Side-chain replacements in a nanobody designed against a COX assembly protein

The target was the COX assembly mitochondrial protein of Triparma laevis, or possibly one domain of it: MSSAADRKDTGRDGRLNYSNQAEHALRKELSEIAKTACKENSVALGDCARKEGILVVFKCRKEKDALNSCLNVFTNEKAFEEYKQKRALELSQK

The starting binder was a nanobody of 113 residues: EVQLVESGGGVVQPGGSLRLSCVASRITFTSFFTAWYRQTPGNQRDWLATISSGGTRFYADSVKGRFTVSRDNAKNTVYLQMNSLRPEDTALYYCRDLEYDYWGQGTLVTVSS

Folding the sequences together gives this model.
């Protein structure tokens, strides 16, 4: 993965501030990792959707909730802020 | 090619602890993400935890607070520390390279009286 996170600064509340381009790249990195990690939940939802057809909204809620819960672990604001901080440490150690 | 080898599985009583290791070969860059999964017979593999090369850690709600993933880059090893083990944690545990989508062979953890 290429990184646009080479520029950074630390905000006054202790959070790191990145350029808009760097933040979008980091959010994309987390989104791709989330998709890979949660693939089995995505397959389960897809299987349910094929079985239930147009009733997917009503019949596959558990599968949808499981997938969304898995994805949210990677993409919530707390996760993103920690990821930004750890990326800054990686760059400083190179 | 990347080769992943898990170790550290075994039999433990409820409430006990185990530390699993995943040793990787042929990894030469820091962009690598490693994850732990477990699988019981008849079920799909369940994601448990992920760690980035920089040490960012992610946990499934089912294991948060009990399991800790960690990384020793000098040894090219990722660990899963499992505490407060329960019978329902009995499973085959796998590590997985999320970048290249390789799996290890698995290490069996049995939690029983």
């Amino acid at each position: 993965m290429s990184s646009a996170a080479d520029r950074k600064d630390t905000g006054r509340d202790g959070r790191l501030n990145y350029s808009n381009q760097a933040e979008h790249a980091l959010r994309k990195e987390l989104s791709e990792i989330a998709k890979t990690a949660c693939k089995e939940n995505s397959v389960a939802l897809g299987d349910c959707a094929r079985k239930e057809g147009i009733l997917v909204v009503f019949k596959c809620r558990k599968e949808k909730d499981a997938l969304n819960s898995c994805l949210n672990v990677f993409t919530n604001e707390k996760a993103f802020e920690e990821y930004k901080q750890k990326r800054a440490l990686e760059l400083s150690q190179k | 090619e990347v080769q992943l080898v898990e170790s550290g599985g075994g039999v433990v009583q409820p409430g006990g602890s185990l530390r699993l290791s995943c040793v990787a070969s042929r990894i030469t860059f820091t962009s690598f993400f490693t994850a732990w999964y477990r699988q019981t017979p008849g079920n799909q593999r369940d994601w448990l935890a992920t760690i980035s090369s920089g040490g960012t850690r992610f946990y499934a709600d089912s294991v948060k607070g009990r399991f800790t993933v960690s990384r020793d880059n000098a040894k090219n090893t990722v660990y899963l520390q499992m505490n407060s083990l329960r019978p329902e944690d009995t499973a085959l545990y796998y590590c997985r390279d999320l970048e290249y989508d390789y799996w290890g062979q698995g290490t069996l953890v049995t939690v029983s009286s």

The site lay on the target's helices, where hydrophobic residues (Leu30, Ile33, Val73, Phe74, Tyr83) were accompanied by charged ones (Glu29, Glu40, Lys86, Glu90). Every structure and binding effect described here was computed, not measured. Numbering is sequential along each chain, without an antibody numbering scheme. All replacements were made in the binder, and each variant was compared with the parent sequence, meaning the best design up to that step.

Step 1. T30A, F33Y and S53D were made together. Binder Thr30 had no stable contact, Phe33 in CDR1 lay against target Ile33 and Tyr83, and Ser53 in CDR2 hydrogen-bonded to target Glu90. The result was a large predicted loss, with no reliable pose. An aspartate beside Glu90 may have been repelled, but the three effects could not be separated.

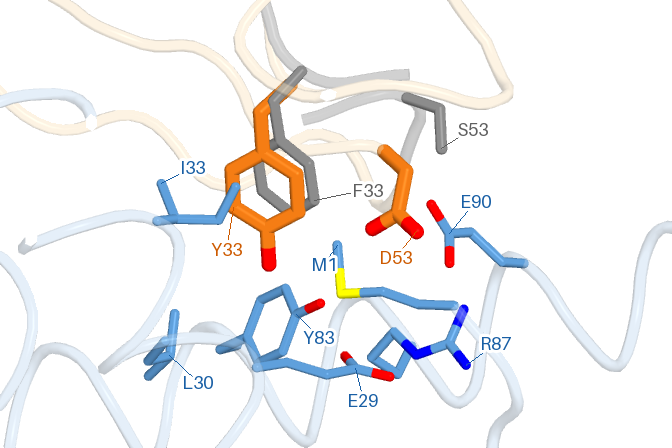
F33Y and S53D overlaid on the parent pose near target Ile33, Tyr83 and Glu90, with old side chains gray, new ones orange and target residues blue. Dashes in these pictures mark polar contacts in a single prediction; a bond that most other predictions lack is treated as absent in the text.

Step 2. F33W alone enlarged the binder ring that touched target Ile33 and Tyr83. Predicted binding was reduced, and the complex could not be modelled with confidence. The indole was perhaps too bulky for the space.

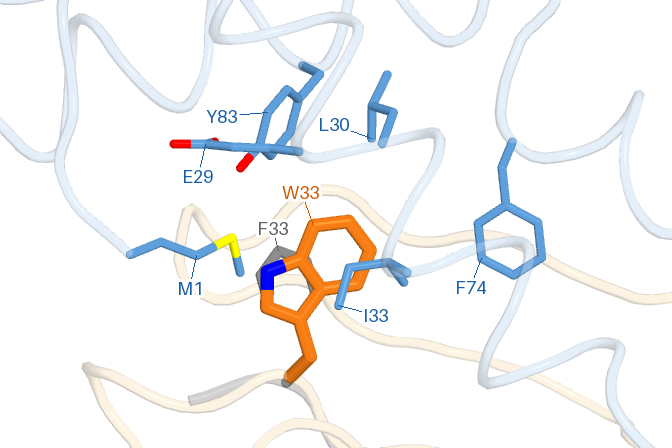
F33W overlaid on the parent pose near target Glu29, Ile33 and Tyr83.

Step 3. S53N, G55E and R96Y came next. Binder Ser53 bonded to target Glu90, Gly55 grazed target Lys86, and Arg96 in CDR3 hydrogen-bonded to the backbone of target Thr36. The variant underperformed badly in silico and had no dependable pose. Disturbing two hydrogen bonds at once was a possible cause.

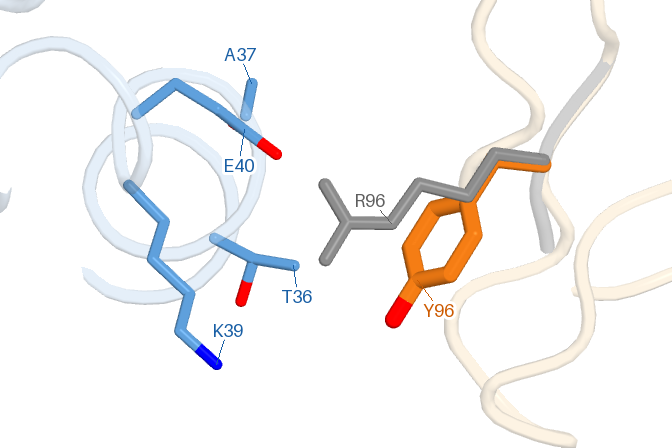
R96Y overlaid on the parent pose near target Thr36, Ala37 and Glu40.

Step 4. T56R, F58R and R96S replaced binder Thr56, which rested on target Tyr83, Phe58, which covered target Leu30, Val73 and Phe74, and Arg96, the partner of target Thr36. The combination was far inferior by the score, and its placement was uncertain. Bringing charged arginines onto a largely nonpolar surface was probably part of the cost.

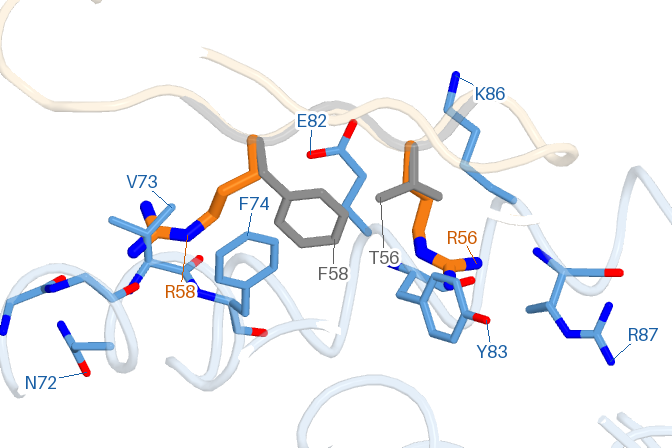
T56R and F58R overlaid on the parent pose near target Val73, Phe74 and Tyr83.

Step 5. F33Y returned, now with G54S and E99K. Binder Phe33 touched target Ile33 and Tyr83, Gly54 only brushed target Lys86 and Glu90, and Glu99 had no lasting contact. This gave a predicted gain, and the variant became the parent sequence. Binder Tyr33 stayed on target Ile33 and added hydrogen bonds to target Glu29 and Tyr83, while Ser54 packed against target Lys86, Arg87 and Glu90. Binder Lys99 made no stable contact, but Arg96 gained a salt bridge to target Glu40, although it also approached the like-charged Lys39. The added polar bonds plausibly helped, and tyrosine alone now seemed an unlikely cause of the loss in step 1.

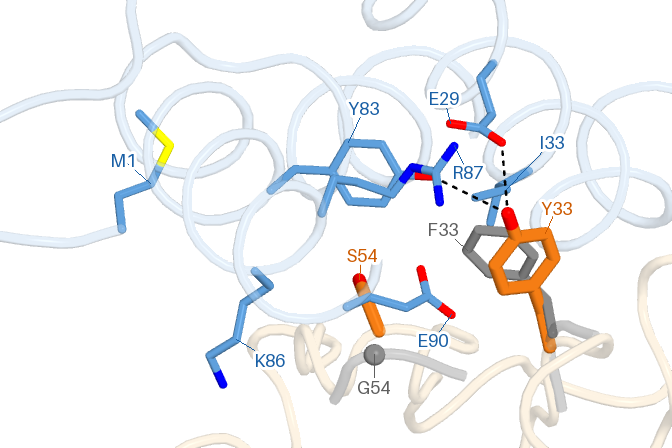
F33Y and G54S with target Glu29, Ile33, Tyr83, Lys86 and Glu90.

Step 6. T56Y, F58V and L98W altered three packing residues. Binder Thr56 met target Glu82 and Tyr83, Phe58 met target Leu30, Val73 and Phe74, and Leu98 met target Thr36 and Ala37. Predicted binding fell sharply, and no credible pose emerged. Two side chains grew and one shrank, so either crowding or lost packing could have been responsible.

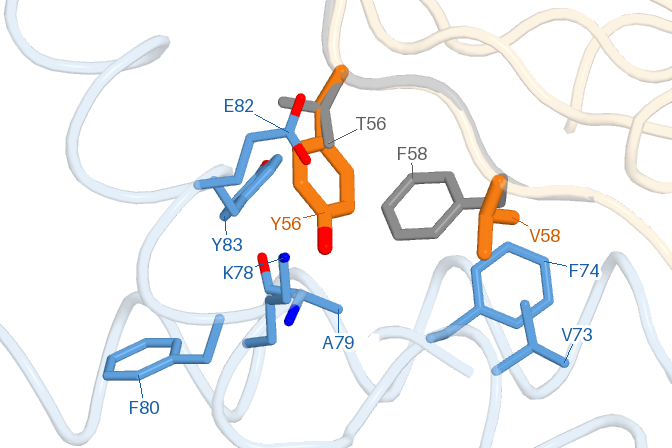
T56Y and F58V overlaid on the parent pose near target Val73, Phe74 and Tyr83.

Step 7. S52F, S54N and R57T all fell in CDR2. Binder Ser52 scarcely reached target Tyr83, Ser54 lay against target Lys86, Arg87 and Glu90, and Arg57 sat near the positive charge of target Lys86. The variant outperformed the parent sequence in silico and replaced it. Binder Phe52 packed against target Leu30, Ile33 and Tyr83, Asn54 hydrogen-bonded to target Glu90, and Thr57 had no regular partner. Binder Leu98 regained target Ile33, while Gly55, Thr56 and Phe58 each gave up a contact. Hydrophobic burial, the new bond and relief of charge repulsion may all have contributed.

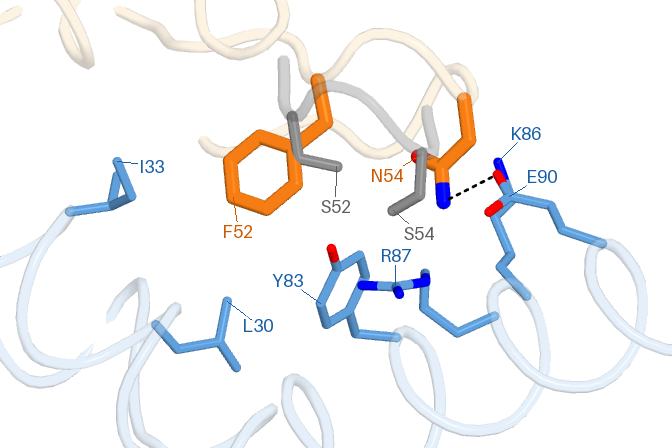
S52F and S54N with target Leu30, Ile33, Tyr83, Lys86 and Glu90.

Step 8. N54Q, R96S and L98Q changed binder Asn54, bonded to target Glu90, Arg96, bonded to target Thr36, and Leu98, which touched target Ile33, Thr36 and Ala37. The set was expected to reduce affinity greatly, and it yielded no trustworthy pose. Serine was probably too short to replace arginine, and glutamine may have been too polar for the leucine's surroundings.

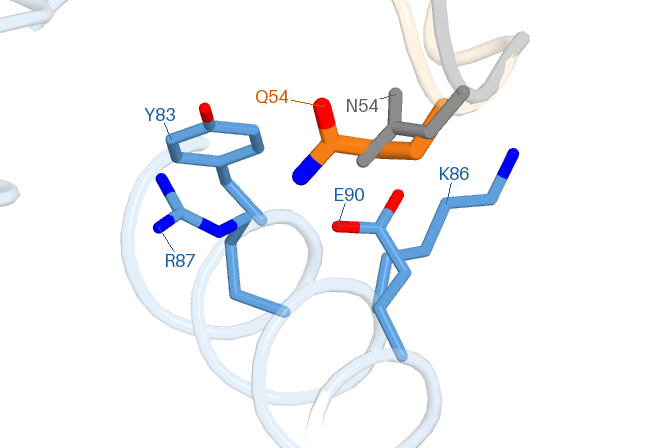
N54Q overlaid on the parent pose near target Lys86 and Glu90.

Step 9. N54T, F58N and Y59D were combined. Binder Asn54 contacted target Lys86 and Glu90, Phe58 covered target Val73 and Phe74, and Tyr59 lightly touched target Val73. A large predicted loss followed, with the binder's position unresolved. Exchanging two aromatic rings for small polar groups probably left the hydrophobic patch poorly covered.

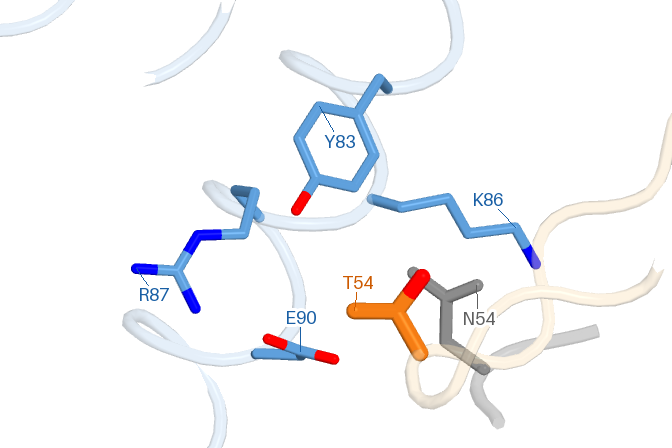
N54T with target Tyr83, Lys86, Arg87 and Glu90.

Step 10. Y33I, N54Y and G55T replaced binder Tyr33 and Asn54, hydrogen-bonded to target Glu29 and Glu90 respectively, and Gly55, at the edge of target Lys86. Predicted binding was greatly reduced. The pose shifted and both bonds disappeared: binder Ile33 touched only target Ile33, Tyr54 only target Lys86, and Thr55 nothing consistently. Binder Phe58 traded target Phe74 for Ala79, and Gln44 and Thr56 lost their packing. A regained salt bridge from binder Arg96 to target Glu40 apparently could not compensate.

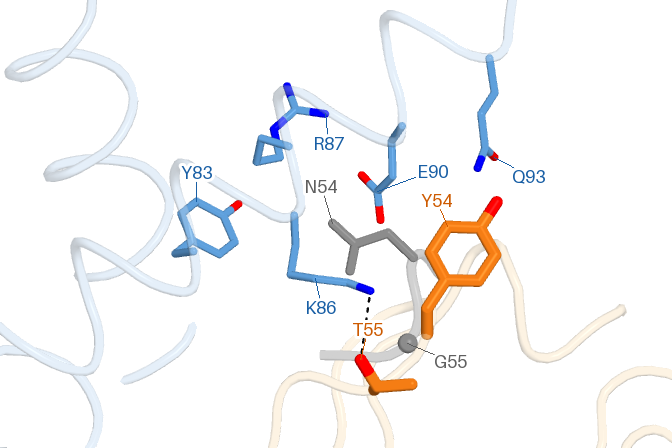
N54Y and G55T with target Tyr83, Lys86 and Glu90.

Step 11. F52G alone removed the binder ring lying against target Leu30, Ile33 and Tyr83. The variant was inferior by the score. Glycine made no stable contact, and although binder Phe58 recovered target Leu30, Tyr33 lost its bond to target Glu29, and Tyr37 and Thr56 lost packing. The ring therefore seemed both to fill a hydrophobic space and to steady neighboring contacts.

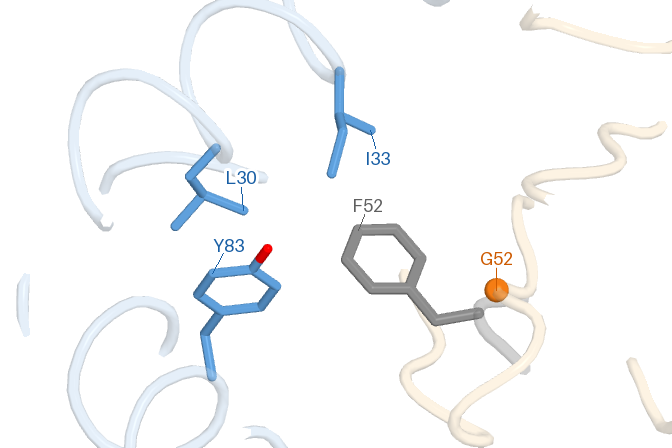
F52G with target Leu30, Ile33 and Tyr83.

Step 12. F32P replaced a CDR1 residue that had no persistent contact with the target. The replacement was expected to enhance affinity and was carried into the parent sequence. Proline likewise made no stable contact, but binder framework residue Arg45 gained packing and a backbone hydrogen bond with target Glu40. Proline may have stiffened the loop, although the contacts did not explain this indirect effect.

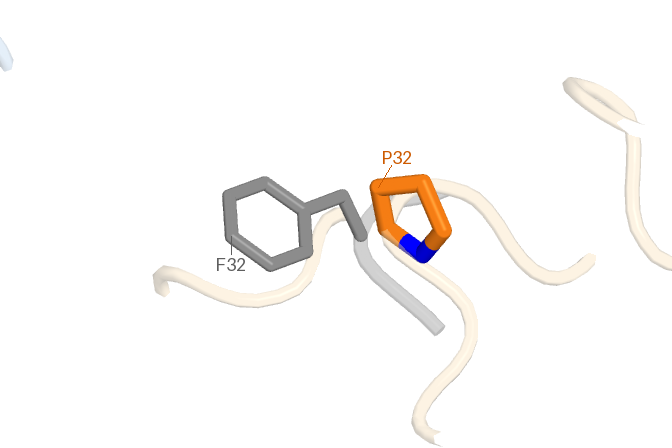
F32P, with no target residue close enough to be drawn.

Step 13. Y33H, Y59F and L98F changed binder Tyr33, which touched target Glu29 and Ile33, Tyr59, which skimmed target Val73, and Leu98, which lay on target Ile33, Thr36 and Ala37. The variant underperformed heavily in silico, without a reliable pose. Histidine may have been too short to reach Glu29, or phenylalanine too large for the leucine's place.

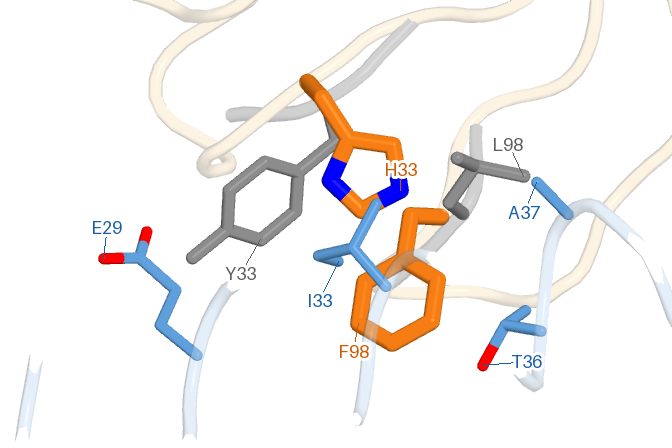
Y33H and L98F overlaid on the parent pose near target Glu29, Ile33, Thr36 and Ala37.

Step 14. F52W enlarged the binder ring among target Leu30, Ile33 and Tyr83. It caused a large predicted loss, and no convincing complex was obtained. Together with step 11, this suggested a space that accommodated one ring but not the larger indole.

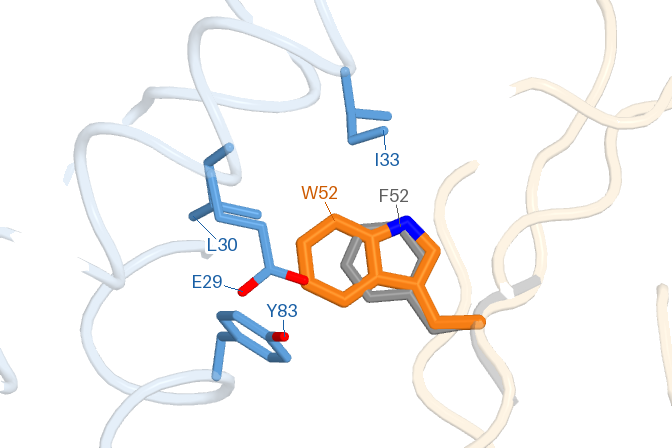
F52W overlaid on the parent pose near target Leu30, Ile33 and Tyr83.

Step 15. F58D put a carboxylate where the binder's ring covered target Val73 and Phe74. Predicted binding was severely reduced and the pose became uncertain. Aspartate offers little nonpolar surface and is costly to bury. Loss of this ring could also have contributed in steps 4, 6 and 9.

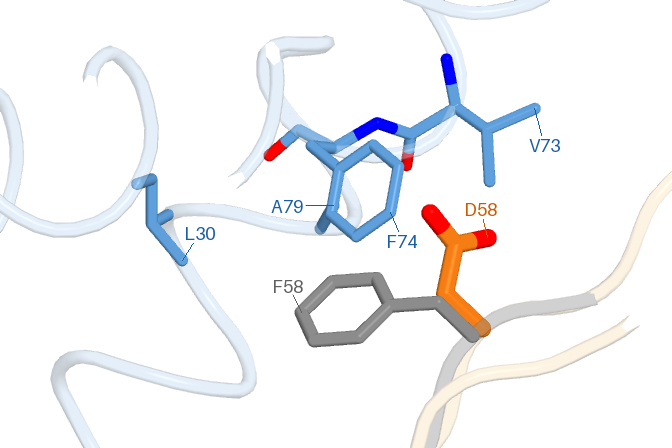
F58D overlaid on the parent pose near target Val73 and Phe74.

Step 16. T50I, N54H and G55S were made in CDR2. Binder Thr50 touched target Phe74, Asn54 hydrogen-bonded to target Glu90 and, through a backbone bond, Lys86, and Gly55 grazed target Lys86. The result was far inferior by the score. Binder Ile50 kept its contact, but His54 only packed against target Glu90 and Ser55 had no stable partner. Binder Tyr33 also lost target Glu29, and Phe52 lost target Leu30. As in step 10, the loss accompanied broken hydrogen bonds to both glutamates, a likely part of the cause.

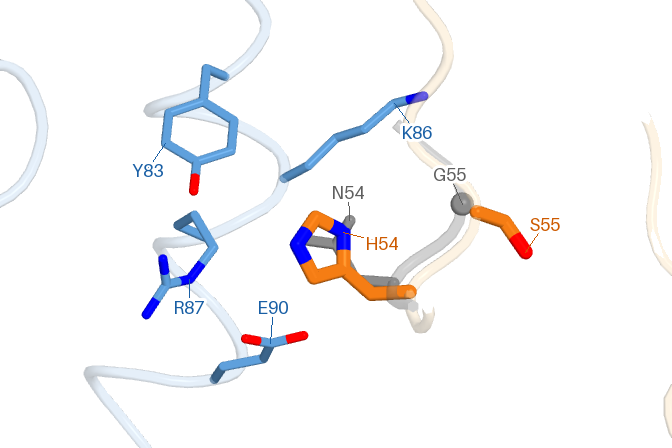
N54H and G55S with target Tyr83, Lys86 and Glu90.

Step 17. Y59F removed the hydroxyl from a binder residue in marginal contact with target Val73. Predicted binding was essentially unchanged, and the parent sequence was retained. Phenylalanine made the same light contact, so the hydroxyl seemed dispensable, and the loss in step 13 more probably came from Y33H, L98F or both.

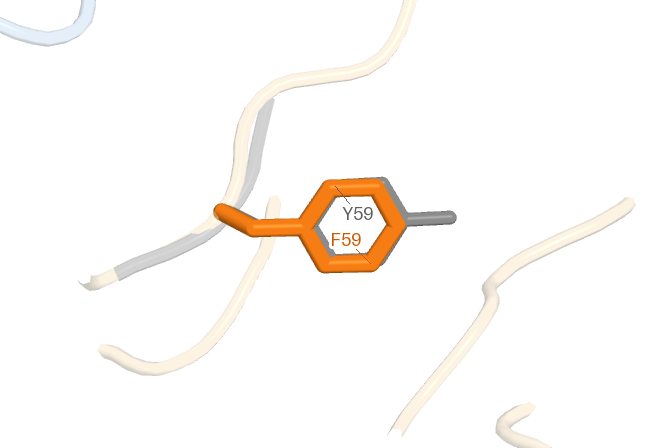
Y59F, with no target residue near enough to be drawn.

The best design was the one from step 12, carrying F32P, F33Y, S52F, G54N, R57T and E99K. It far outperformed the start in silico, and its interface was predicted with confidence.

Its sequence was: EVQLVESGGGVVQPGGSLRLSCVASRITFTSPYTAWYRQTPGNQRDWLATIFSNGTTFYADSVKGRFTVSRDNAKNTVYLQMNSLRPEDTALYYCRDLKYDYWGQGTLVTVSS

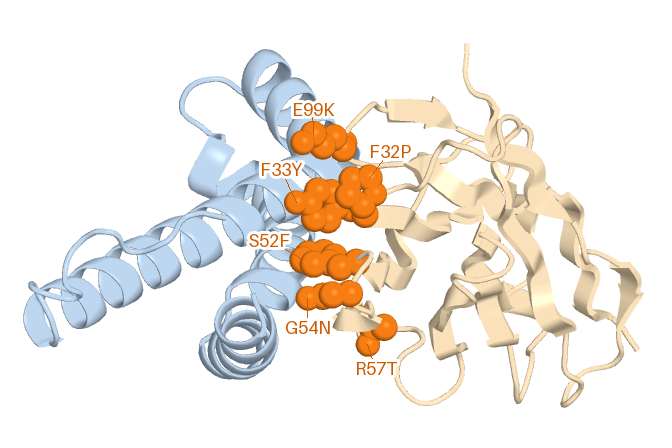
The final complex, with the target pale blue, the binder pale orange and side chains that differ from the start as orange spheres.

Against this target, the predictions favored well-fitted aromatic rings flanked by hydrogen bonds. Single replacements gave the firmest support to binder Phe52, against target Leu30, Ile33 and Tyr83, to Phe58, against target Val73 and Phe74, and to Pro32, outside the interface. Grouped replacements pointed to binder Tyr33, whose hydroxyl reached target Glu29, and Asn54, whose small amide suited target Glu90. Binder Arg96 and Leu98 held the stretch around target Thr36, and Thr50 and Thr56 added packing, though none was tested alone. The unvaried binder framework supplied Tyr37 and Trp47 against target Ala37 and the Phe74 patch, and Gln44 and Arg45 against target Glu40, the arginine forming a salt bridge. The predictions disfavored tryptophan at binder position 33 or 52, removal of the ring at 52 and aspartate at 58. Less certainly, they argued against other substitutes for Phe58 and against disturbing the bonds to target Glu29, Thr36 and Glu90.